Designing a minibinder against the Ig-like domain protein of cytochrome c-type biogenesis protein H

The target is a cytochrome c-type biogenesis protein H Ig-like domain-containing protein from Aquificales, and the sequence here may be a single domain of it. The site spans several strands and their neighbouring loops, mixing exposed isoleucines and prolines with charged side chains.

Target sequence: MKKLFMALFVLVIGCQSLPPEAYFIDKNQIEGEINIDSSIKDKCSGTLFIIVRKGITPQPLAVKNVTNPKFPYKFSVSPAEVLSEERFKEFEGELILSARISKSGAVVPSEGDCESEAILVKSGDRNIKLTINRVIKQ

Starting minibinder, 90 residues: HELTPKEIANIFKENLAEAKDSVENMKYFSGADEIKGFAIQFTKEGKKQIEEVKNHPDFSEEEYLQFEKDLEQVLKDLKEFVDKALKKMQ

Computed backbone of the complex, before any changes:
Amino acid sequence: MKKLFMALFVLVIGCQSLPPEAYFIDKNQIEGEINIDSSIKDKCSGTLFIIVRKGITPQPLAVKNVTNPKFPYKFSVSPAEVLSEERFKEFEGELILSARISKSGAVVPSEGDCESEAILVKSGDRNIKLTINRVIKQ
Amino acid sequence: HELTPKEIANIFKENLAEAKDSVENMKYFSGADEIKGFAIQFTKEGKKQIEEVKNHPDFSEEEYLQFEKDLEQVLKDLKEFVDKALKKMQ
């Protein structure tokens, strides 16, 4: 019974589906690579913010920060990074992705920070390419 | 509860107002590209809703025409907002 119970315990873990939240997180994770355009690379240093928005909502859905990024930066962002719990399920389907390098490390943008274009991606995409290509002016 | 055309239009109006507040108070938008990206997606969703309301079996032609007019005004206000915001940011 004890030995059978341990074997059953292992089978239960291995055969059970992921909890609904873990399945949703895994299914909707986005991955890719962020790089800096060579024309501005020497002007861009600091904290990398990876920003996800959804639809017409101006508040970011998810934000991930990287304090010492190396470029090209391989990234992942998932429903686990959603800022407000009530918006967790919005991290699916079409998403808007952008990135910013902040000299000060502040979430609030400032002159001299570097930014990417905002691009449309689909949740679950694993080969996204995003380029930081503009320096924010006053 | 399924949203009415009027309720959908109000959601667009409220989100545009929040975007304007965010730019004025430097809350969510880092620069020109984020404003442009927001505007592109907002317009795409607005046009999608116009088509969905047009084709919805439970909404009258009168509801659709009023909705289309309301949402076209919101998209016009969006363009004015974007033009002003981009000029301020360069």

All the structures and binding outcomes below are computed, not measured.

In the starting design, binder residues Phe12, Asn15, Glu18 and Ala19 on helix 1, and Phe38, Phe42 and Glu45 on helix 2, gather around the target loop carrying Ile56 and Pro58. Between these helices, binder Tyr28 and Phe29 meet target Arg53. Salt bridges join binder Glu34 to target Arg53 and binder Lys44 to target Glu94. Each variant is made from the best design so far, and residues belong to the binder unless marked as the target's.

Variant 1. With E18N+Q41L, predicted association with the target deteriorates sharply compared with the starting design. Glu18 originally rests against target Pro58, and Gln41, on helix 2, against target Ile96. The variant has no reliable bound structure, so there are no new contacts to inspect. Leucine looks a reasonable partner for an isoleucine, but its effect cannot be separated from that of shortening and neutralising residue 18.

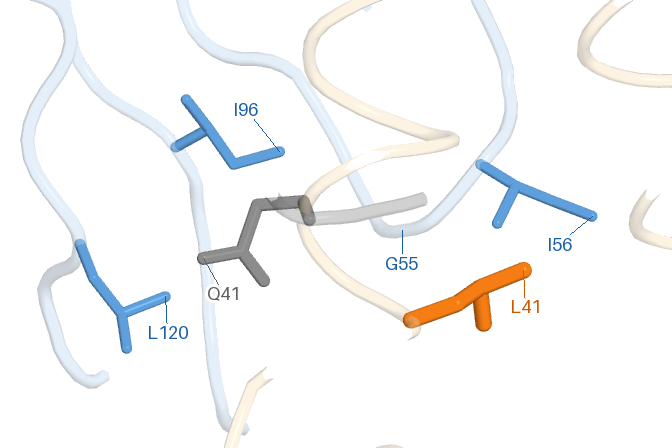
Q41L overlaid on the earlier pose near target Gly55, Ile56, Ile96 and Leu120, with the old side chain gray, the new one orange and target residues blue. In every panel, a dashed line is a polar contact in that particular model; the text counts only contacts that most of the models share.

Variant 2. For Q41M, predicted affinity improves over the starting design. Methionine keeps the contact with target Ile96 and also lies against target Gly55 and Glu94. A flexible, nonpolar side chain plausibly fits this surface better than an amide, which is costly to shield from water. Q41M is carried forward.

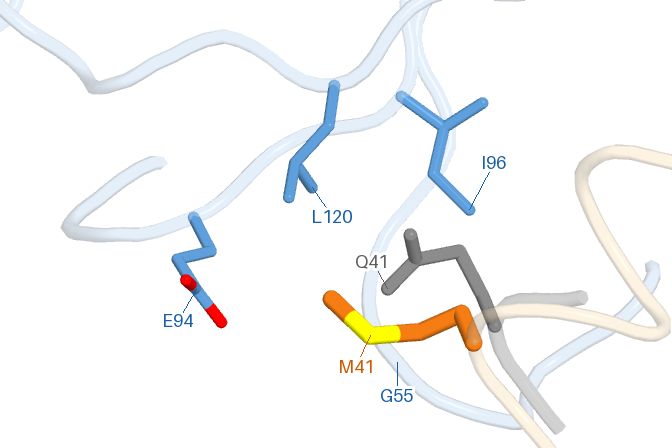
Q41M beside target Gly55, Glu94, Ile96 and Leu120.

Variant 3. The Y28F+E34L variant is expected to bind far less avidly than the best design so far, and cannot be placed on the target with confidence. Tyr28, which lies along target Pro58, Gln59 and Pro60, loses only its hydroxyl. Glu34 loses the carboxylate that pairs with target Arg53 and hydrogen-bonds to target Ser98. That seems the likelier cause, although neither substitution is tested alone.

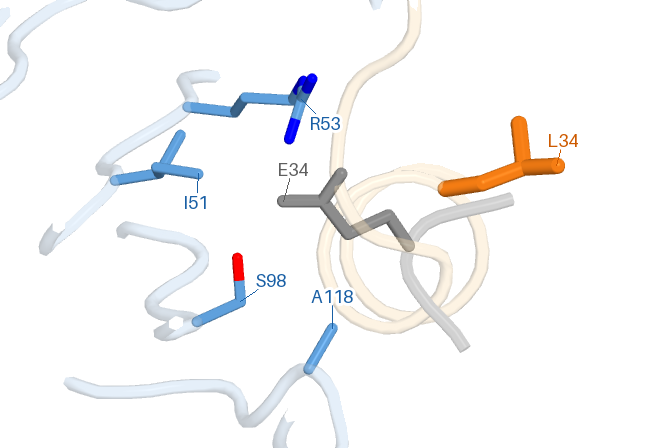
E34L overlaid on the earlier pose, with target Ile51, Arg53, Ser98 and Ala118.

Variant 4. Per the model, binding after E34R+F42A moves steeply downward from the best design so far. Arginine would put a positive charge beside target Arg53, while alanine removes the ring that covers target Ile56. Either could be damaging, and no dependable complex emerges to tell them apart.

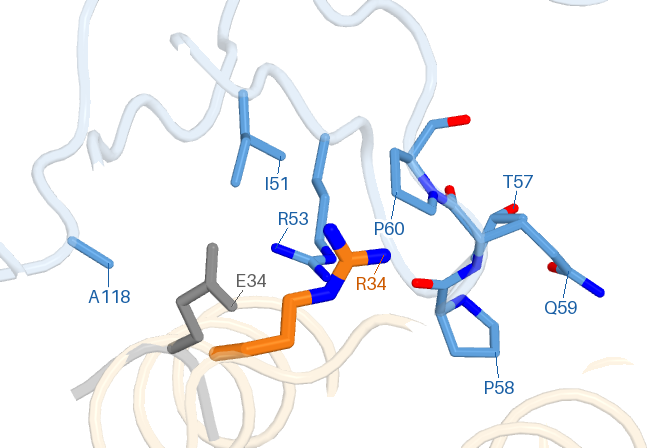
E34R superimposed on the earlier pose, near target Arg53, Pro58, Gln59 and Pro60.

Variant 5. G31H+F38M is classed as strongly affinity-reducing in the prediction, with the binding mode left uncertain. Gly31, in the loop, only grazes target Glu115, whereas Phe38 sits against target Ile56 and Pro58. Histidine may crowd the loop, or methionine may be a poor replacement for a flat ring at the centre of the interface.

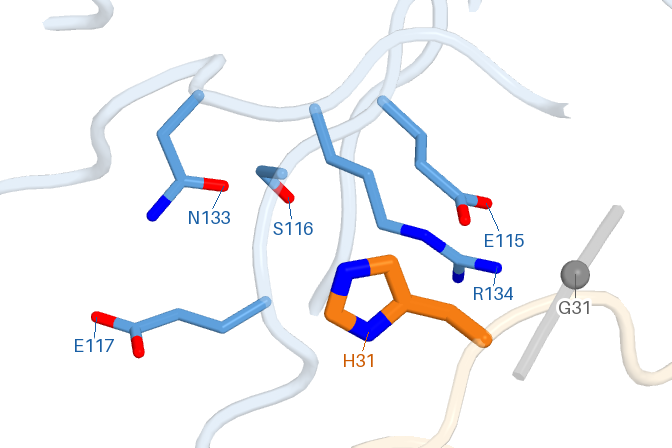
G31H with target Glu115, Ser116, Glu117 and Arg134.

Variant 6. With F12W+Y28S, modelled association becomes much weaker, and no convincing docked arrangement is found. Tryptophan enlarges the ring that meets target Ile56, and serine removes most of the side chain lying along target Pro58 to Pro60. Crowding at one position and lost packing at the other are both possible explanations.

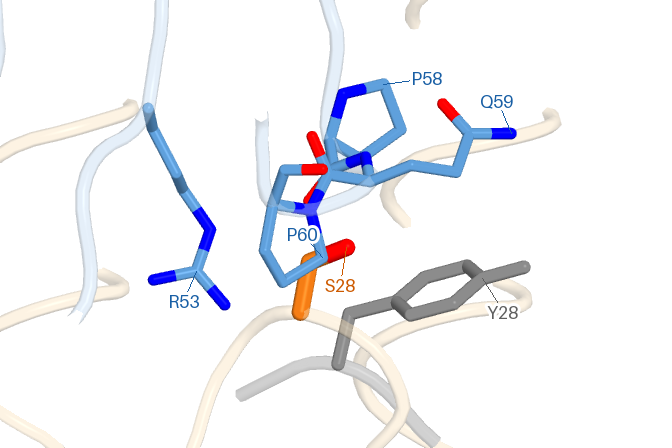
Y28S overlaid on the earlier pose, with target Arg53, Pro58, Gln59 and Pro60.

Variant 7. For Y28L+M41Y, predicted affinity is greatly diminished versus the best design so far. The loop trades an aromatic ring for a branched side chain, and a rigid ring replaces the methionine fitted against target Gly55, Glu94 and Ile96. Tyrosine may be too bulky there, but without a trustworthy complex that remains a guess.

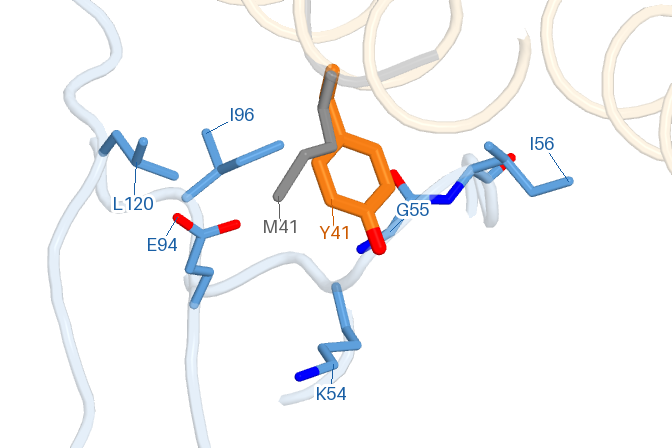
M41Y placed on the earlier pose, among target Gly55, Glu94, Ile96 and Leu120.

Variant 8. The N15G+M41L variant is predicted to bind much less avidly, with no settled position on the target. Glycine removes the side chain touching target Ile56 and Pro58 and may loosen helix 1. Leucine at 41 again appears in a poor variant, but again with a second substitution, so it cannot be singled out.

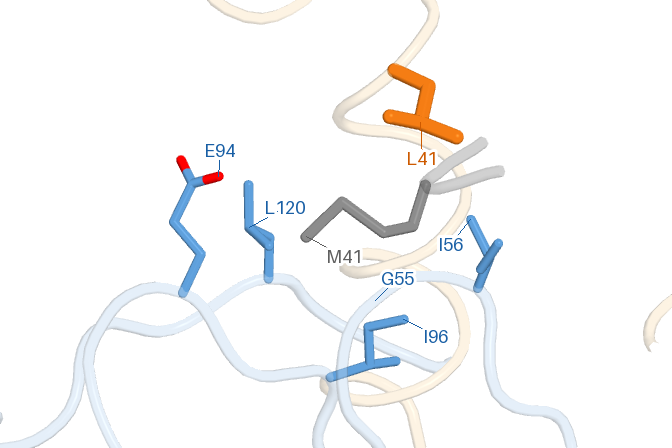
M41L overlaid on the earlier pose, near target Gly55, Glu94 and Ile96.

Variant 9. Per the model, F29W+G31K sends binding far below the best design so far. Phe29 nestles against target Arg53 and Pro58, where tryptophan may not fit. Lysine might in principle pair with target Glu115, but it also restricts a backbone that glycine leaves flexible. The complex is too uncertain to show which matters.

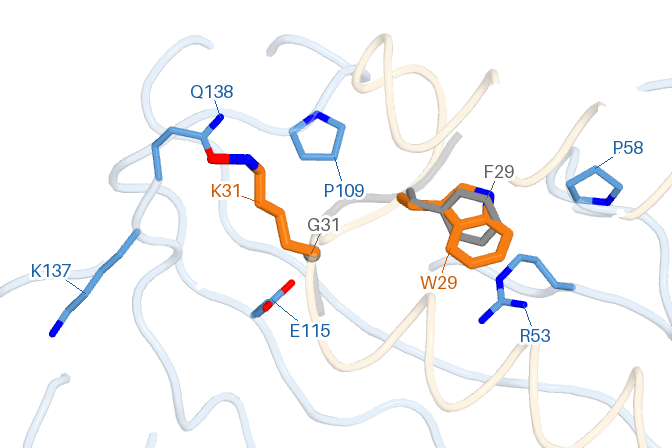
F29W+G31K with target Arg53, Pro58, Pro109 and Glu115.

Variant 10. Y28N comes out as roughly affinity-neutral in the prediction. Asparagine still touches target Pro58, Gln59 and Pro60, and the hydrogen bond to target Arg53, made by the binder's backbone, survives. An aromatic ring therefore seems dispensable here, though other replacements need not work as well. The Q41M design remains the best so far.

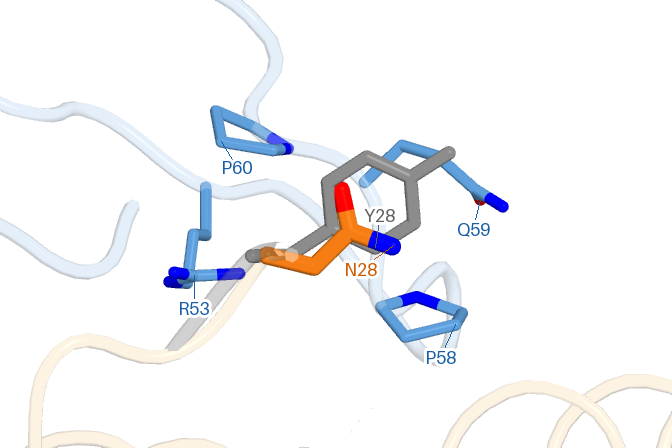
Y28N against target Arg53, Pro58, Gln59 and Pro60.

Variant 11. With F12Y+M26G, computed association deteriorates badly and no reliable complex results. Tyrosine adds a hydroxyl to the nonpolar contact with target Ile56. Met26, in the loop, only brushes target Val108 and Pro109, so any harm from glycine may come through the loop's shape.

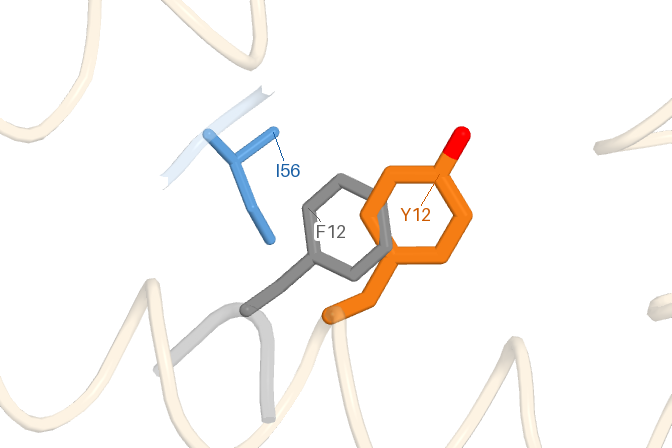
F12Y superimposed on the earlier pose, beside target Ile56.

Variant 12. For G37L+M41S, predicted affinity is greatly improved over the best design so far. Gly37, on helix 2, hardly reaches target Ile96 and Ala118, but leucine spreads across target Ile96, Ala118, Ile119 and Leu120. Ser41 retains only the contact with target Gly55, and Asp33 gains a hydrogen bond to the backbone of target Ala118. Leucine probably fills a hydrophobic gap while serine, one helical turn away, leaves it room. The credit belongs to the pair, and both are carried forward.

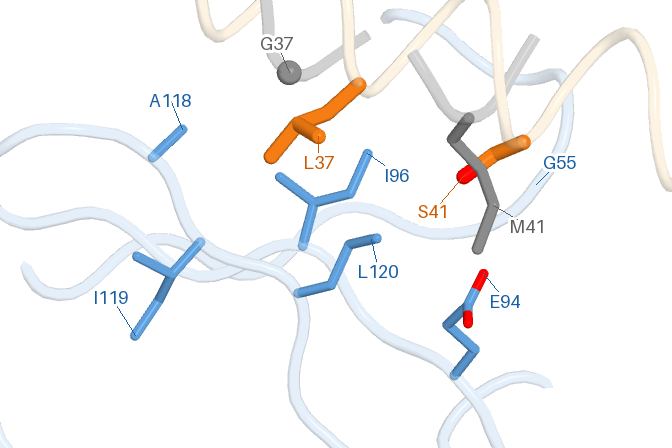
G37L+M41S with target Gly55, Ile96, Ala118, Ile119 and Leu120.

Variant 13. The S41G+F81Y variant is expected to bind far less avidly than this new best design. Residue 41 loses its hold on target Gly55, although Met26 picks up a contact with target Ile136. Residue 81, on helix 3, has no consistent target contact before or after. These small changes hardly explain so large a drop; a less stable binder fold is one possibility.

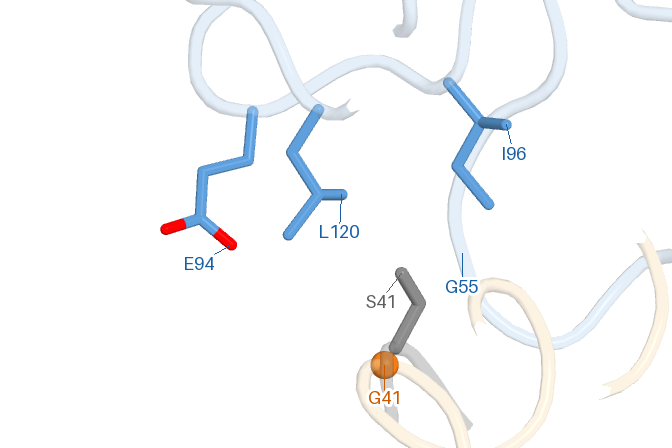
S41G near target Gly55, Glu94, Ile96 and Leu120.

Variant 14. Modelled binding after L37K+F42S moves sharply downward, leaving no credible bound arrangement. Lysine brings a charge to the nonpolar patch around target Ile96 and Leu120, and serine strips the aromatic cover from target Ile56. Both changes plausibly undermine hydrophobic packing.

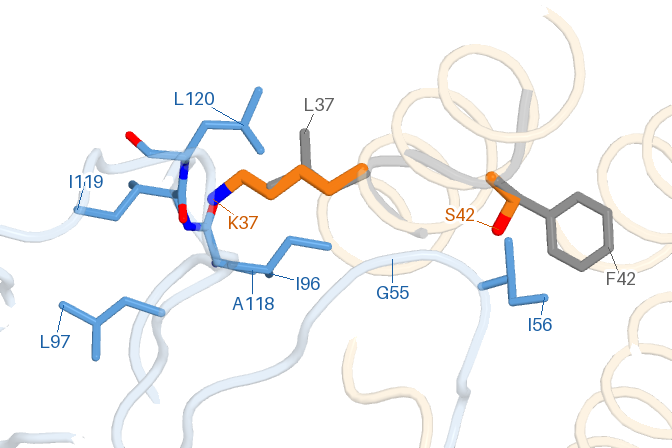
L37K+F42S overlaid on the earlier pose, with target Ile56, Ile96, Ala118 and Leu120.

Variant 15. D33T is predicted to be strongly affinity-reducing. Asp33, early in helix 2, forms a salt bridge with target Arg134 and a hydrogen bond to the backbone of target Ala118. Threonine loses both, while still touching target Glu117 and Ala118 and hydrogen-bonding to the former. Elsewhere, Asn15 gains a hydrogen bond to the backbone of target Ile56, the Ser30 backbone gains one to target Arg134, and Phe38 reaches target Gly55. These additions apparently cannot make up for the carboxylate, so Asp33 stays.

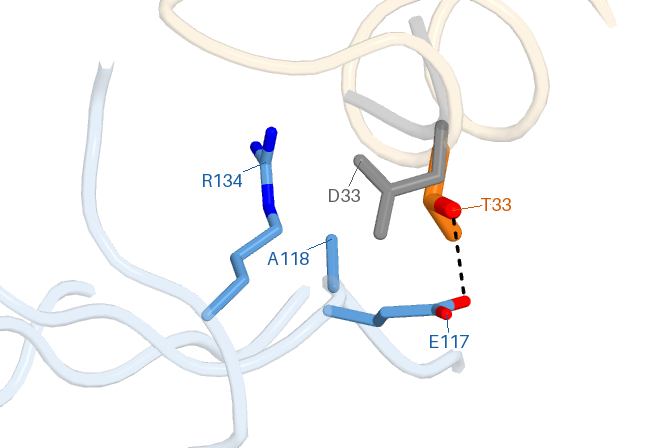
D33T with target Glu117, Ala118 and Arg134.

Variant 16. With A19F+G31S, predicted association improves on the best design so far. Phe19 meets target Pro58 as alanine does, but an aromatic face can cover more of a proline ring. Ser31 only skims target Glu115 and Arg134, much as glycine skims the latter. Ser41 also switches from packing against target Gly55 to hydrogen-bonding with its backbone. The ring is an appealing explanation, but is not tested alone. Both substitutions are kept.

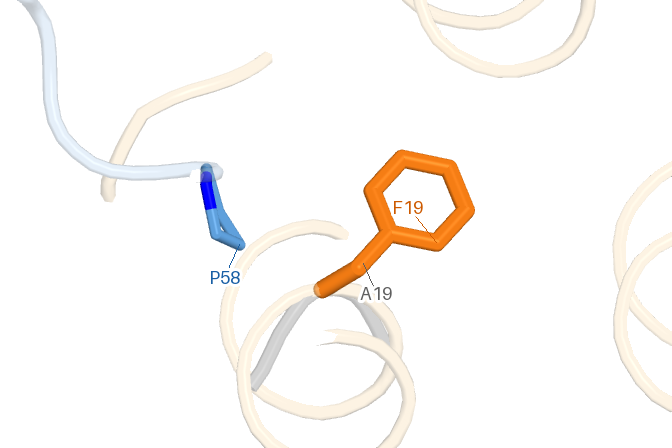
A19F beside target Pro58.

Variant 17. For K27Y+Y28I, predicted affinity is much diminished versus the best design so far. Ile28 keeps the backbone hydrogen bond to target Arg53 and the contacts with target Gln59 and Pro60, but loses target Pro58. Lys27 lightly touches target Val108 and Pro109, while tyrosine grazes only the valine. Met26 also loses the packing it has by now against target Pro109, suggesting that the loop sits less snugly.

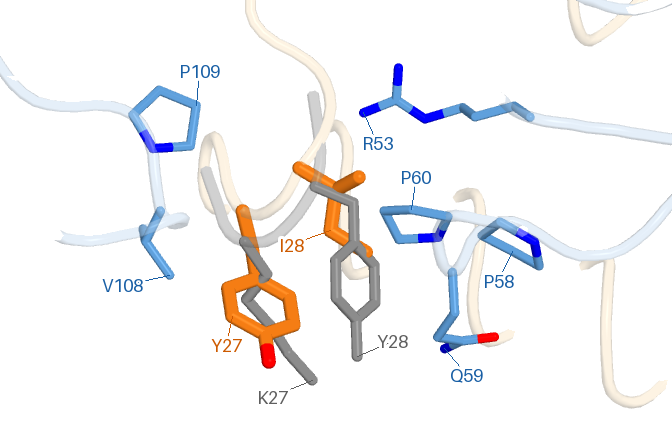
K27Y+Y28I with target Arg53, Pro58, Gln59, Pro60, Val108 and Pro109.

The best design overall is variant 16, which carries A19F+G31S+G37L+Q41S relative to the start. It is predicted to bind far better than the starting design, with a confidently modelled interface.

Final sequence: HELTPKEIANIFKENLAEFKDSVENMKYFSSADEIKLFAISFTKEGKKQIEEVKNHPDFSEEEYLQFEKDLEQVLKDLKEFVDKALKKMQ

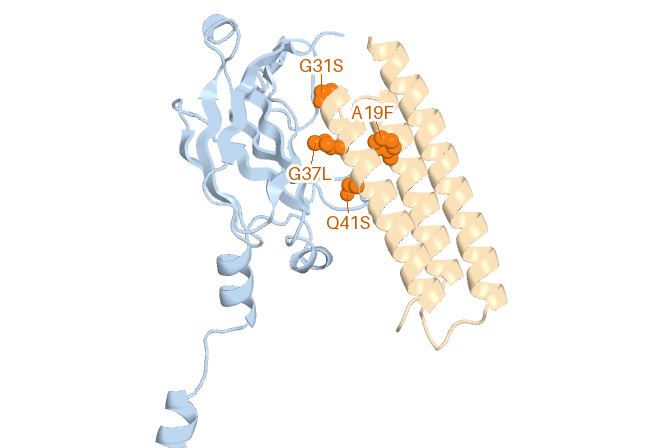
The whole final complex, with the target pale blue, the binder pale orange and side chains that differ from the start as orange spheres.

The predictions favor a binder that covers two nonpolar areas of this target. Around target Ile56 and Pro58, that means phenylalanines at 12, 19, 29, 38 and 42, supported by Asn15. Over target Ile96 and Ala118 to Leu120, it means leucine at 37 paired with a small serine at 41, which can hydrogen-bond to the backbone of target Gly55. They also favor acidic side chains facing the arginines: Asp33 for target Arg134 and Glu34 for target Arg53. At 28, tyrosine or asparagine preserves both the backbone hydrogen bond and the fit along target Pro58 to Pro60.

The clearest thing to avoid is giving up the carboxylate at 33. The other warnings come from paired substitutions and are less certain: replacing Glu34 with a nonpolar or positive residue, putting a charge at 37, shrinking or enlarging the interface phenylalanines, and introducing glycine at 15, 26 or 41.